Interviewer: A tryptophan on a loop stands out at this site, among acidic and hydrophobic neighbours. It belongs to our target, the [ribosomal protein bS18]-alanine N-acetyltransferase from Rhodospirillales.

The target's sequence is: MTTIIDATPAHAGVIAALHEMSFDASGDHWDEKSVAEILAMPGAFGLLIDIDGQPAGFILARLAADEAEIISIGIVEQARRQGLASDLLAAVRQRVQAKESRHLFLEVATDNSGAEAFYVSHGFKACGRRKDYYRRKNGRVDALVMRLEPVD

The 71-residue minibinder starts as: SPRRVKTQAGKVAYFDRLVREARAGRDRAAVIRRNREFARENPLSPSLAHIMRRYFRRNGEEELAAFIRVA

Here is the predicted structure of the unmutated complex.
């Protein structure tokens, strides 16, 4: 049974652990302190997704004026390819459009073709690029800025 | 006074307001000046600075993003 719940400040450690056990599409690394700070930002929220009471993934997002951003999304490896990321994304989209139309943004590392393909399949389109944005052991990787238009 | 805000969340709230004021297009020189002054006294944690710079840049506010200081 798949369940989605709102994260609370008490979930910061759980989210950081899920992030560590997953491949972050953005290439960012969020420890527990960072997750707590993100959840405390104005307009920020998080969702957790469980399978049969076992934590399987998370999404962190922020509403700011007429925009929203997906800050991070992660699914543990053993739970991938079961539609959980799509379920989390659908829940965020519903929250983003609850009161007003908002553009939904995210950034993905250009060396993460799987995450890029996932967002394209959900209607995201590239709208910007940040050169040499993410640090890797053997150099830097660009960030692709993607945007989803609000639904009427 | 916004000179030194106690919490990271409070700093973000102030920066969010500056972006809205910049987008409104009124008194842009004052918005830039207030942002520079506020940013000097109110460094953000690395994670929040990263997120806020993305927000400013996405809104065409590269000059404001450049003033963000990291604690």
């Amino acid at each position: 049974m798949t369940t989605i719940i709102d994260a609370t400040p008490a979930h910061a450690g759980v989210i950081a652990a899920l992030h560590e056990m997953s491949f972050d599409a953005s290439g960012d690394h969020w420890d527990e302190k960072s997750v707590a700070e993100i959840l405390a930002m104005p307009g920020a929220f998080g969702l957790l997704i469980d399978i049969d009471g076992q934590p399987a993934g998370f999404i962190l997002a922020r509403l700011a004026a007429d925009e929203a951003e997906i800050i991070s999304i992660g699914i543990v490896e053993q739970a991938r390819r079961q539609g959980l990321a799509s379920d989390l994304l659908a829940a965020v989209r519903q929250r983003v459009q609850a009161k007003e139309s908002r553009h939904l943004f995210l950034e993905v590392a250009t060396d993460n073709s799987g995450a890029e393909a996932f967002y394209v399949s959900h209607g995201f389109k590239a709208c910007g690029r940040r050169k040499d944005y993410y640090r890797r052991k053997n150099g830097r990787v660009d960030a692709l800025v993607m945007r989803l238009e609000p639904v009427d | 006074s916004p000179r030194r805000v106690k919490t990271q969340a409070g700093k973000v709230a102030y920066f969010d307001r500056l972006v809205r004021e910049a987008r409104a297009g009124r008194d842009r020189a004052a918005v830039i000046r207030r942002n520079r002054e506020f940013a000097r006294e109110n460094p953000l944690s690395p994670s929040l600075a990263h997120i806020m710079r993305r927000y400013f840049r996405r809104n065409g506010e590269e000059e404001l993003a450049a003033f963000i200081r990291v604690a």

How do they meet?

Designer: The binder's helix 3 lies against that tryptophan, W30, and runs past the target's acidic E67 and E69. Helix 1 reaches the target's M41, P42 and R62. Every structure and outcome here is a computed prediction, with no assay behind it. Each trial is compared with the best design so far, the reference.

Interviewer: The first substitution is R20E, in helix 1, where the arginine rests on the target's A65. What happens?

Designer: The modelled interaction gets stronger, so E20 enters the reference. The glutamate rests on A65 too, and the contacts leave the gain unexplained.

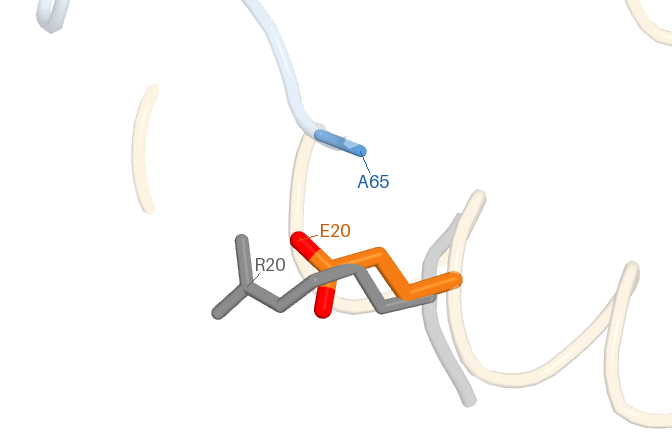
R20E beside the target's A65, with the old side chain gray, the new one orange and target residues blue. These views use one predicted model apiece and draw its polar contacts as dashes; a bond that most other predictions lack is treated as absent in the text.

Interviewer: In the same helix, A9 only grazes the target's A40 and P42. What about A9Y?

Designer: It weakens the modelled interaction, and alanine stays. The tyrosine lies against the target's M41 and P42, so added contact is no guarantee of improvement. The ring may be too bulky here.

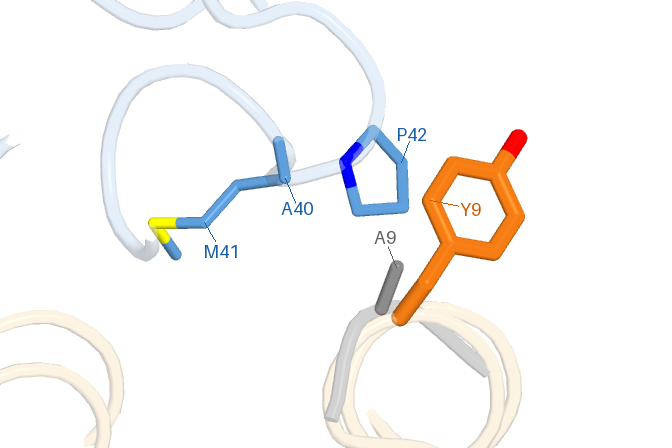
A9Y with the target's A40, M41 and P42.

Interviewer: Next come D16Y and L48I together. D16 forms a salt bridge with the target's R62, while L48, in helix 3, sits against its E37, I38 and M41.

Designer: The modelled interaction becomes much weaker, and neither is kept. I48 retains the leucine's partners. Y16 touches the target's P42 and A64 and hydrogen-bonds to R62, but the binder's H50 and R54 lose the target's D28. I suspect the missing charge at 16, though this pair cannot isolate it.

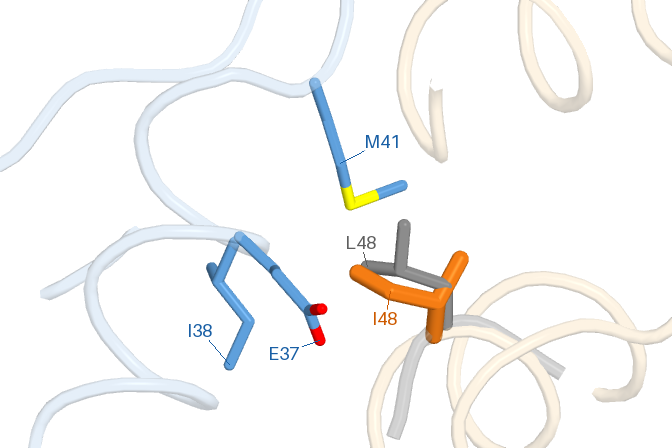
L48I with the target's E37, I38 and M41.

Interviewer: R54, in helix 3, forms salt bridges with the target's D28 and E69 and leans on E107 and Y133. How does R54L fare?

Designer: The modelled interaction weakens sharply. Leucine still meets E107 and Y133 but cannot pair with acids, and the binder's I51 slips off W30. This acidic patch probably needs a positive partner, so R54 remains.

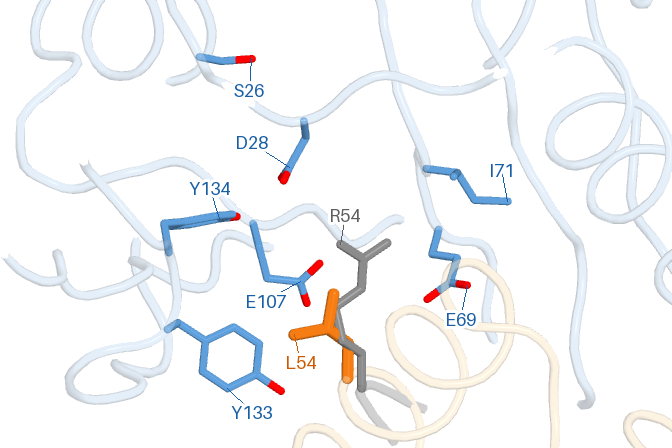
R54L with target residues including D28, E69, E107 and Y133.

Interviewer: And D16S alone, at the aspartate that pairs with the target's R62?

Designer: A far weaker modelled interaction rules it out. Serine hardly reaches the target's M41, and the binder shifts: its V12 moves from M41 and P42 to E37, and its R23 lets go of the target's D66. The salt bridge to R62 likely holds helix 1 in position.

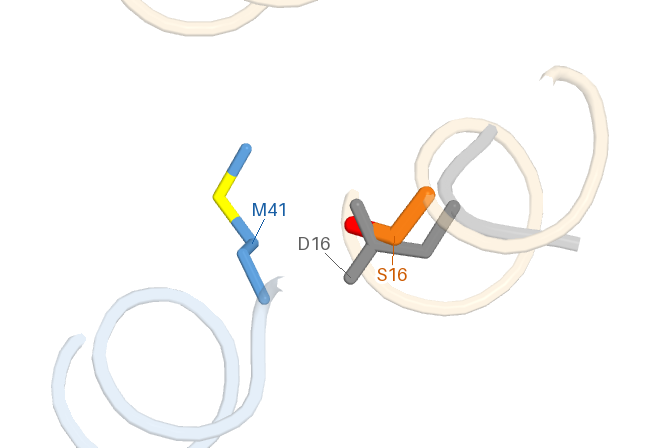
D16S near the target's M41, with the old binder laid onto the new pose.

Interviewer: What does E20D do, shortening the side chain that rests on the target's A65?

Designer: The modelled interaction is essentially unchanged, and E20 stays. Aspartate only brushes A65, which suggests that this packing contributes little. The binder's R54 also loses its bridge to the target's D28, at no evident net cost.

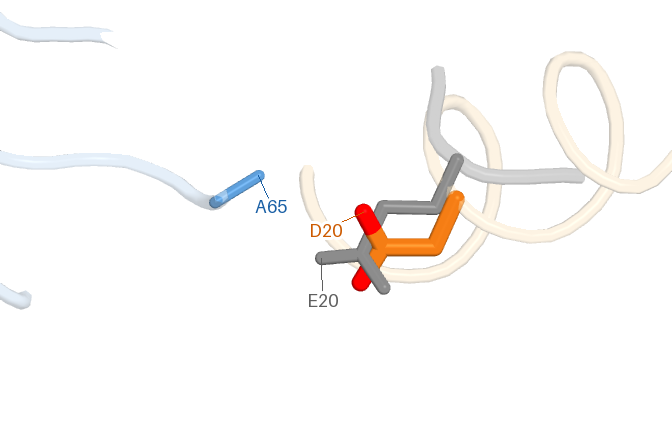
E20D beside the target's A65.

Interviewer: Y55, in helix 3, sits against the target's A64. Does Y55F make a difference?

Designer: The modelled interaction holds level, so the reference keeps tyrosine. Phenylalanine touches the target's A64 and E67, and the hydroxyl appears dispensable.

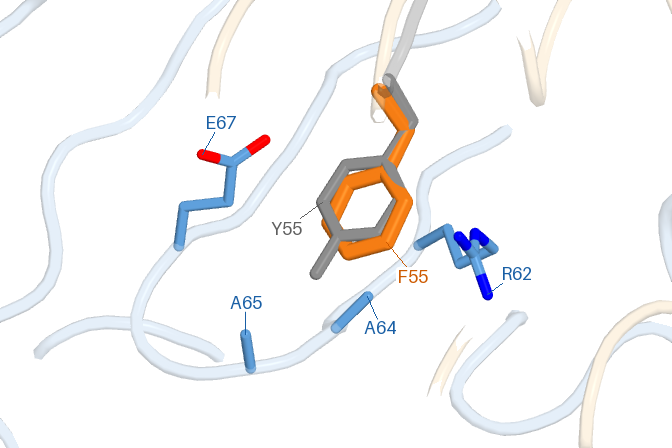
Y55F with the target's R62, A64, A65 and E67.

Interviewer: Now R58W with N59G. R58 forms salt bridges with the target's E67 and E69 and lies on F105, while N59 hydrogen-bonds to E67.

Designer: Together they make the modelled interaction much weaker, and both are dropped. No reliable binding arrangement emerges. Tryptophan removes the charge, and glycine removes the hydrogen-bonding side chain and may loosen the helix, so either could be responsible.

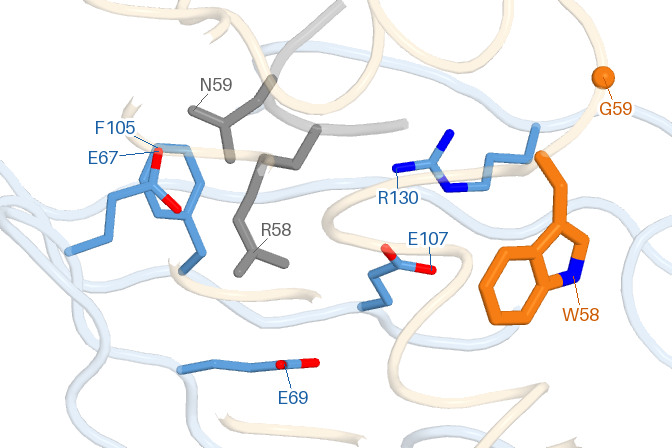
R58W and N59G laid onto the earlier pose, near the target's E67, E69 and F105.

Interviewer: What about R54M, at the arginine bridging to the target's D28 and E69?

Designer: The modelled interaction gets weaker, and arginine stays. Methionine lies along the target's E107, R130 and Y133, and the binder's R58 picks up a salt bridge to E107. A long, flexible chain seems to replace the arginine's packing without making up for its charge.

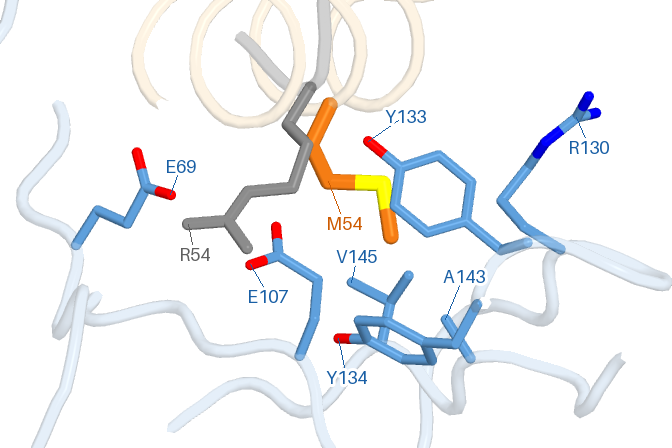
R54M with target residues including E69, E107, R130 and Y133.

Interviewer: D16N swaps the acid facing the target's R62 for an amide of similar shape. What follows?

Designer: The modelled interaction is far weaker, so D16 stays. Asparagine leaves R62 and just skims the target's E37 and M41, while the binder's H50 and R54 lose D28. With size nearly matched, the negative charge is probably what matters.

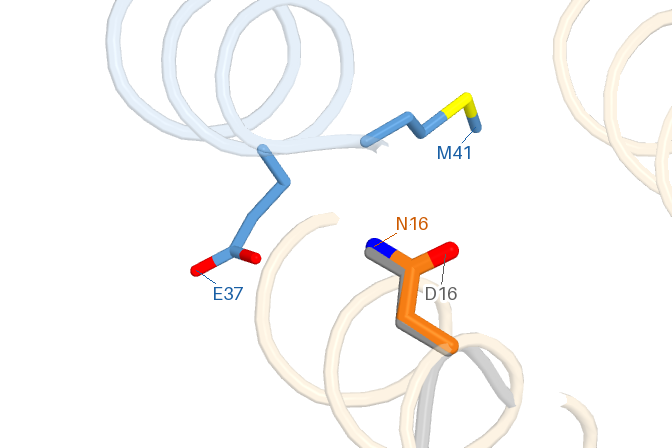
D16N near the target's E37 and M41, with the old binder laid onto the new pose.

Interviewer: The next trial combines E20W and I51R. E20 rests on the target's A65, and I51, in helix 3, nestles among its W30, I38, M41 and I71.

Designer: That greatly weakens the modelled interaction, and neither carries forward. The binder has no dependable placement. Burying a charge in that hydrophobic pocket is a plausible cause, but the tryptophan may contribute.

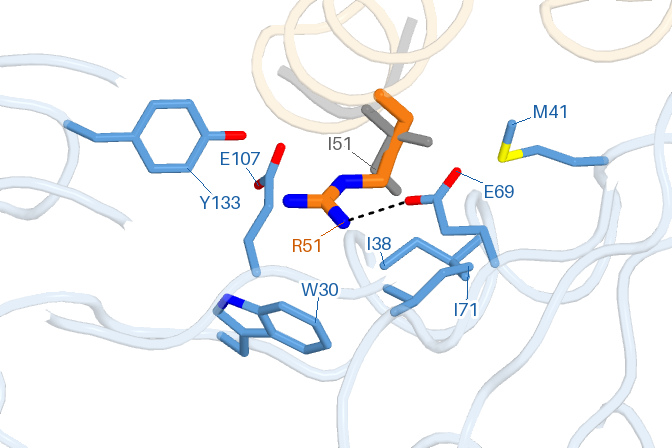
I51R with target residues including W30, I38, M41 and I71.

Interviewer: P46, at the start of helix 3, has no lasting contact with the target. What of P46K?

Designer: The modelled interaction stays about the same, and the reference is unchanged. Lysine finds no steady partner either, which probably explains the tolerance.

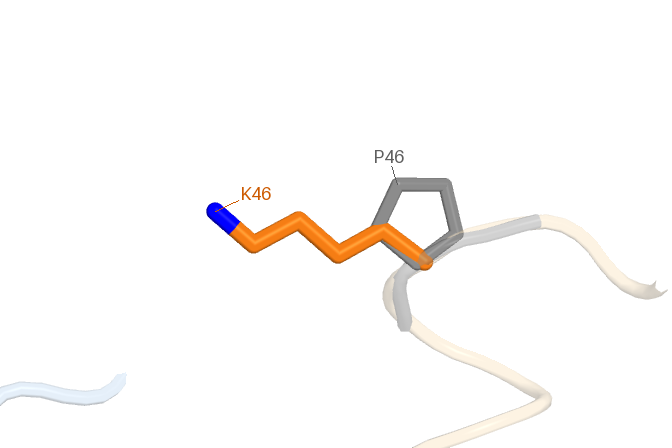
P46K, with no target residue close enough to be drawn.

Interviewer: V5F and S45P both fall in binder loops. V5 makes no consistent target contact, and S45 hydrogen-bonds to the target's E37.

Designer: The pair is set aside, as the modelled interaction gets much weaker. F5 has no steady contact, and P45 touches E37 without a hydrogen bond. The binder's S47 loses the target's W30 and S34, and H50 its bond to D28. Proline may disturb the entry into helix 3, though it isn't tested alone.

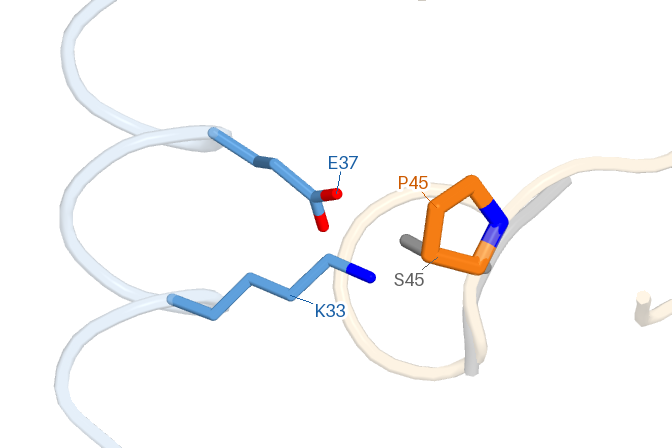
S45P with the target's K33 and E37.

Interviewer: R54A cuts the arginine that pairs with the target's D28 and E69 back to a methyl group. How does that go?

Designer: The modelled interaction weakens, so R54 is retained. Alanine scarcely reaches the target's E69, E107 and Y133. Every neutral replacement tried costs something, which points to the charge, but the contacts don't clearly show why leucine costs most.

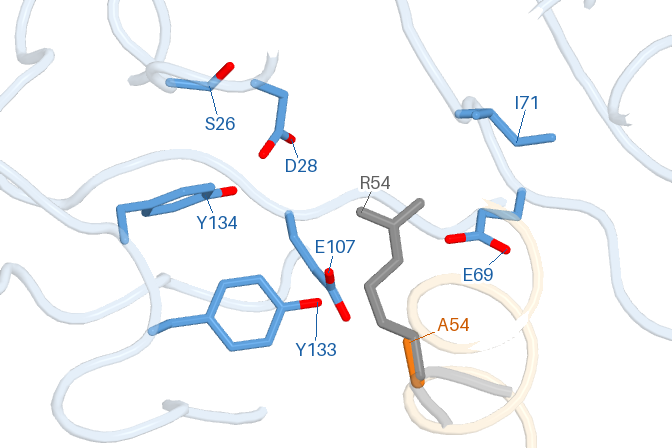
R54A with target residues including D28, E69, E107 and Y133.

Interviewer: Then D16F with R58H, changing the binder's partners for the target's R62 and for its E67 and E69?

Designer: The modelled interaction gets far weaker, and both are discarded. No credible complex is predicted. Phenylalanine has no charge, and histidine is shorter than arginine and mostly neutral, so both helices probably lose an anchor. Their shares can't be separated.

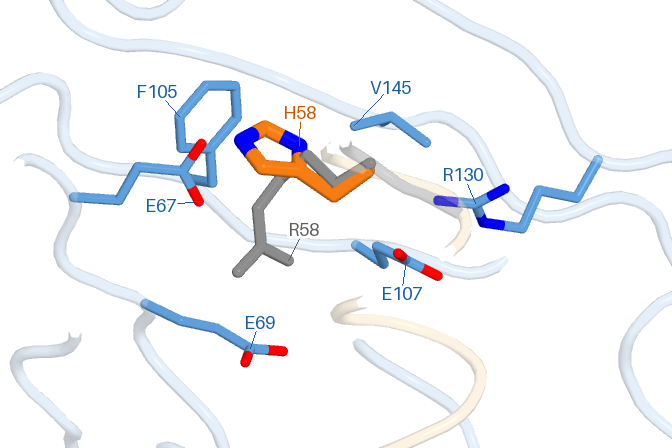
R58H laid onto the earlier pose, near the target's E67, E69 and F105.

Interviewer: And R58D alone, reversing the charge that meets the target's E67 and E69?

Designer: Again the modelled interaction is much weaker, with no trustworthy docking position, and R58 stays. Aspartate would likely repel those glutamates, and it is too short to copy the arginine's packing on F105.

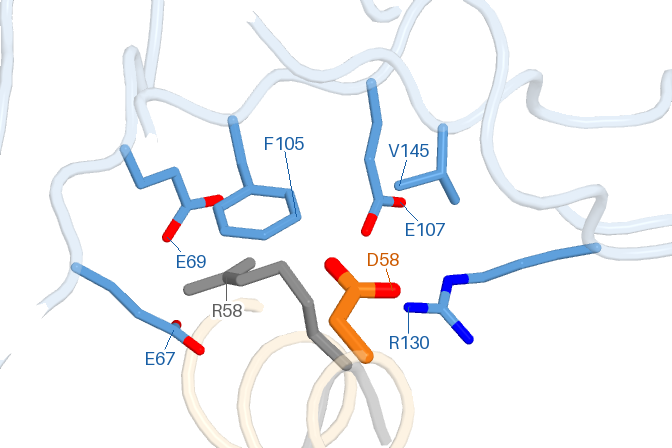
R58D laid onto the earlier pose, near the target's E67, E69 and F105.

Interviewer: What happens with Y55R, replacing the ring that lies on the target's A64?

Designer: The modelled interaction grows stronger, and R55 joins E20 in the reference. Arginine keeps the A64 contact and forms a salt bridge with the target's E67, as the binder's R23 now does too. That pairing apparently outweighs sitting near the target's positive R62.

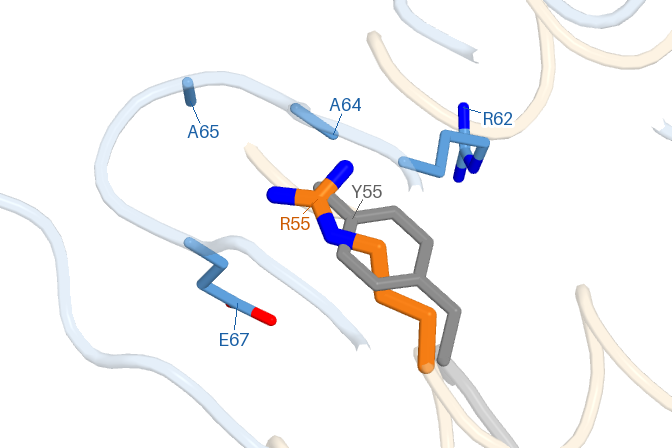
Y55R with the target's R62, A64, A65 and E67.

Interviewer: N59 hydrogen-bonds to that same E67. What does N59D do?

Designer: It leaves the modelled interaction weaker, so asparagine stays. Aspartate makes no stable target contact, and the binder's R55 comes off A64. A hydrogen-bond donor has become an acid, which E67 probably repels.

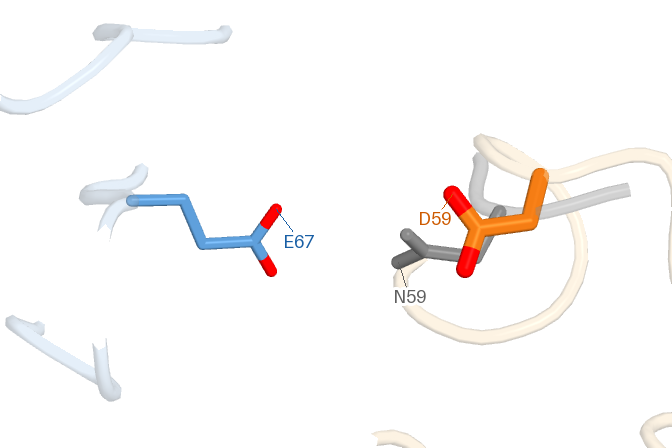
N59D beside the target's E67.

Interviewer: Now A9P with L48V. A9 lightly touches the target's A40 and P42, and L48 lies against its E37, I38 and M41.

Designer: The modelled interaction gets stronger, and both enter the reference. P9 settles onto A40, while V48 keeps E37 and M41 but gives up I38. Compact side chains may seat the helices better, though neither substitution can be credited alone.

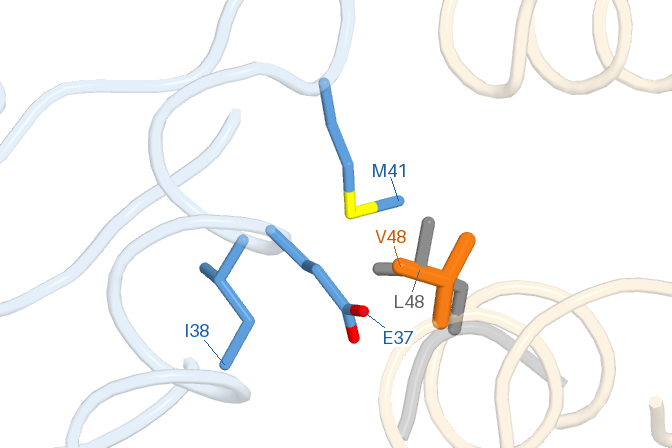
L48V with the target's E37, I38 and M41.

Interviewer: Which design is best overall?

Designer: The one carrying A9P, R20E, L48V and Y55R. Its interface is confidently predicted, and its modelled interaction is far stronger than at the start.

Its sequence is: SPRRVKTQPGKVAYFDRLVEEARAGRDRAAVIRRNREFARENPLSPSVAHIMRRRFRRNGEEELAAFIRVA

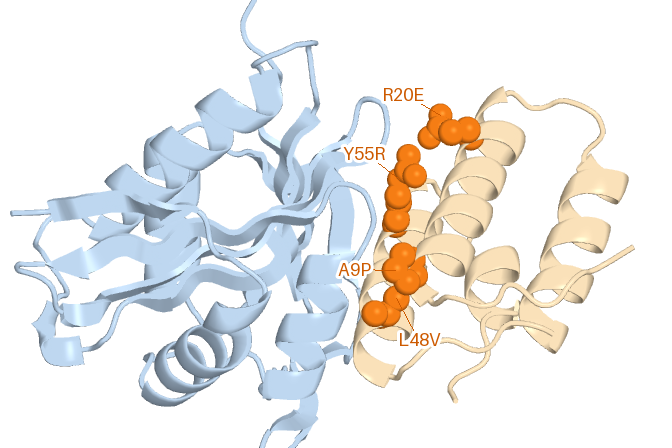
The final complex, with the target pale blue, the binder pale orange and the side chains that differ from the start as orange spheres.

Interviewer: So what does this target want from a binder?

Designer: The predictions favor arginines at binder positions 54, 55 and 58, facing the target's E67, E69 and E107, with a neutral hydrogen-bond donor at 59. They also favor aspartate at 16, opposite the target's R62, and an acid at 20. The best design keeps hydrophobic I51 in the pocket beside the target's W30, H50 bonded to D28, and S45 and S47 bonded to E37, although none of these is varied alone. Compact residues at 9 and 48 do well together, and position 46 tolerates lysine.

The predictions argue against removing the charge at 16 or 54, placing an acid at 58 or 59, or putting a bulky ring at 9. In these models, extra packing does not make up for a lost charge pair at 16 or 54.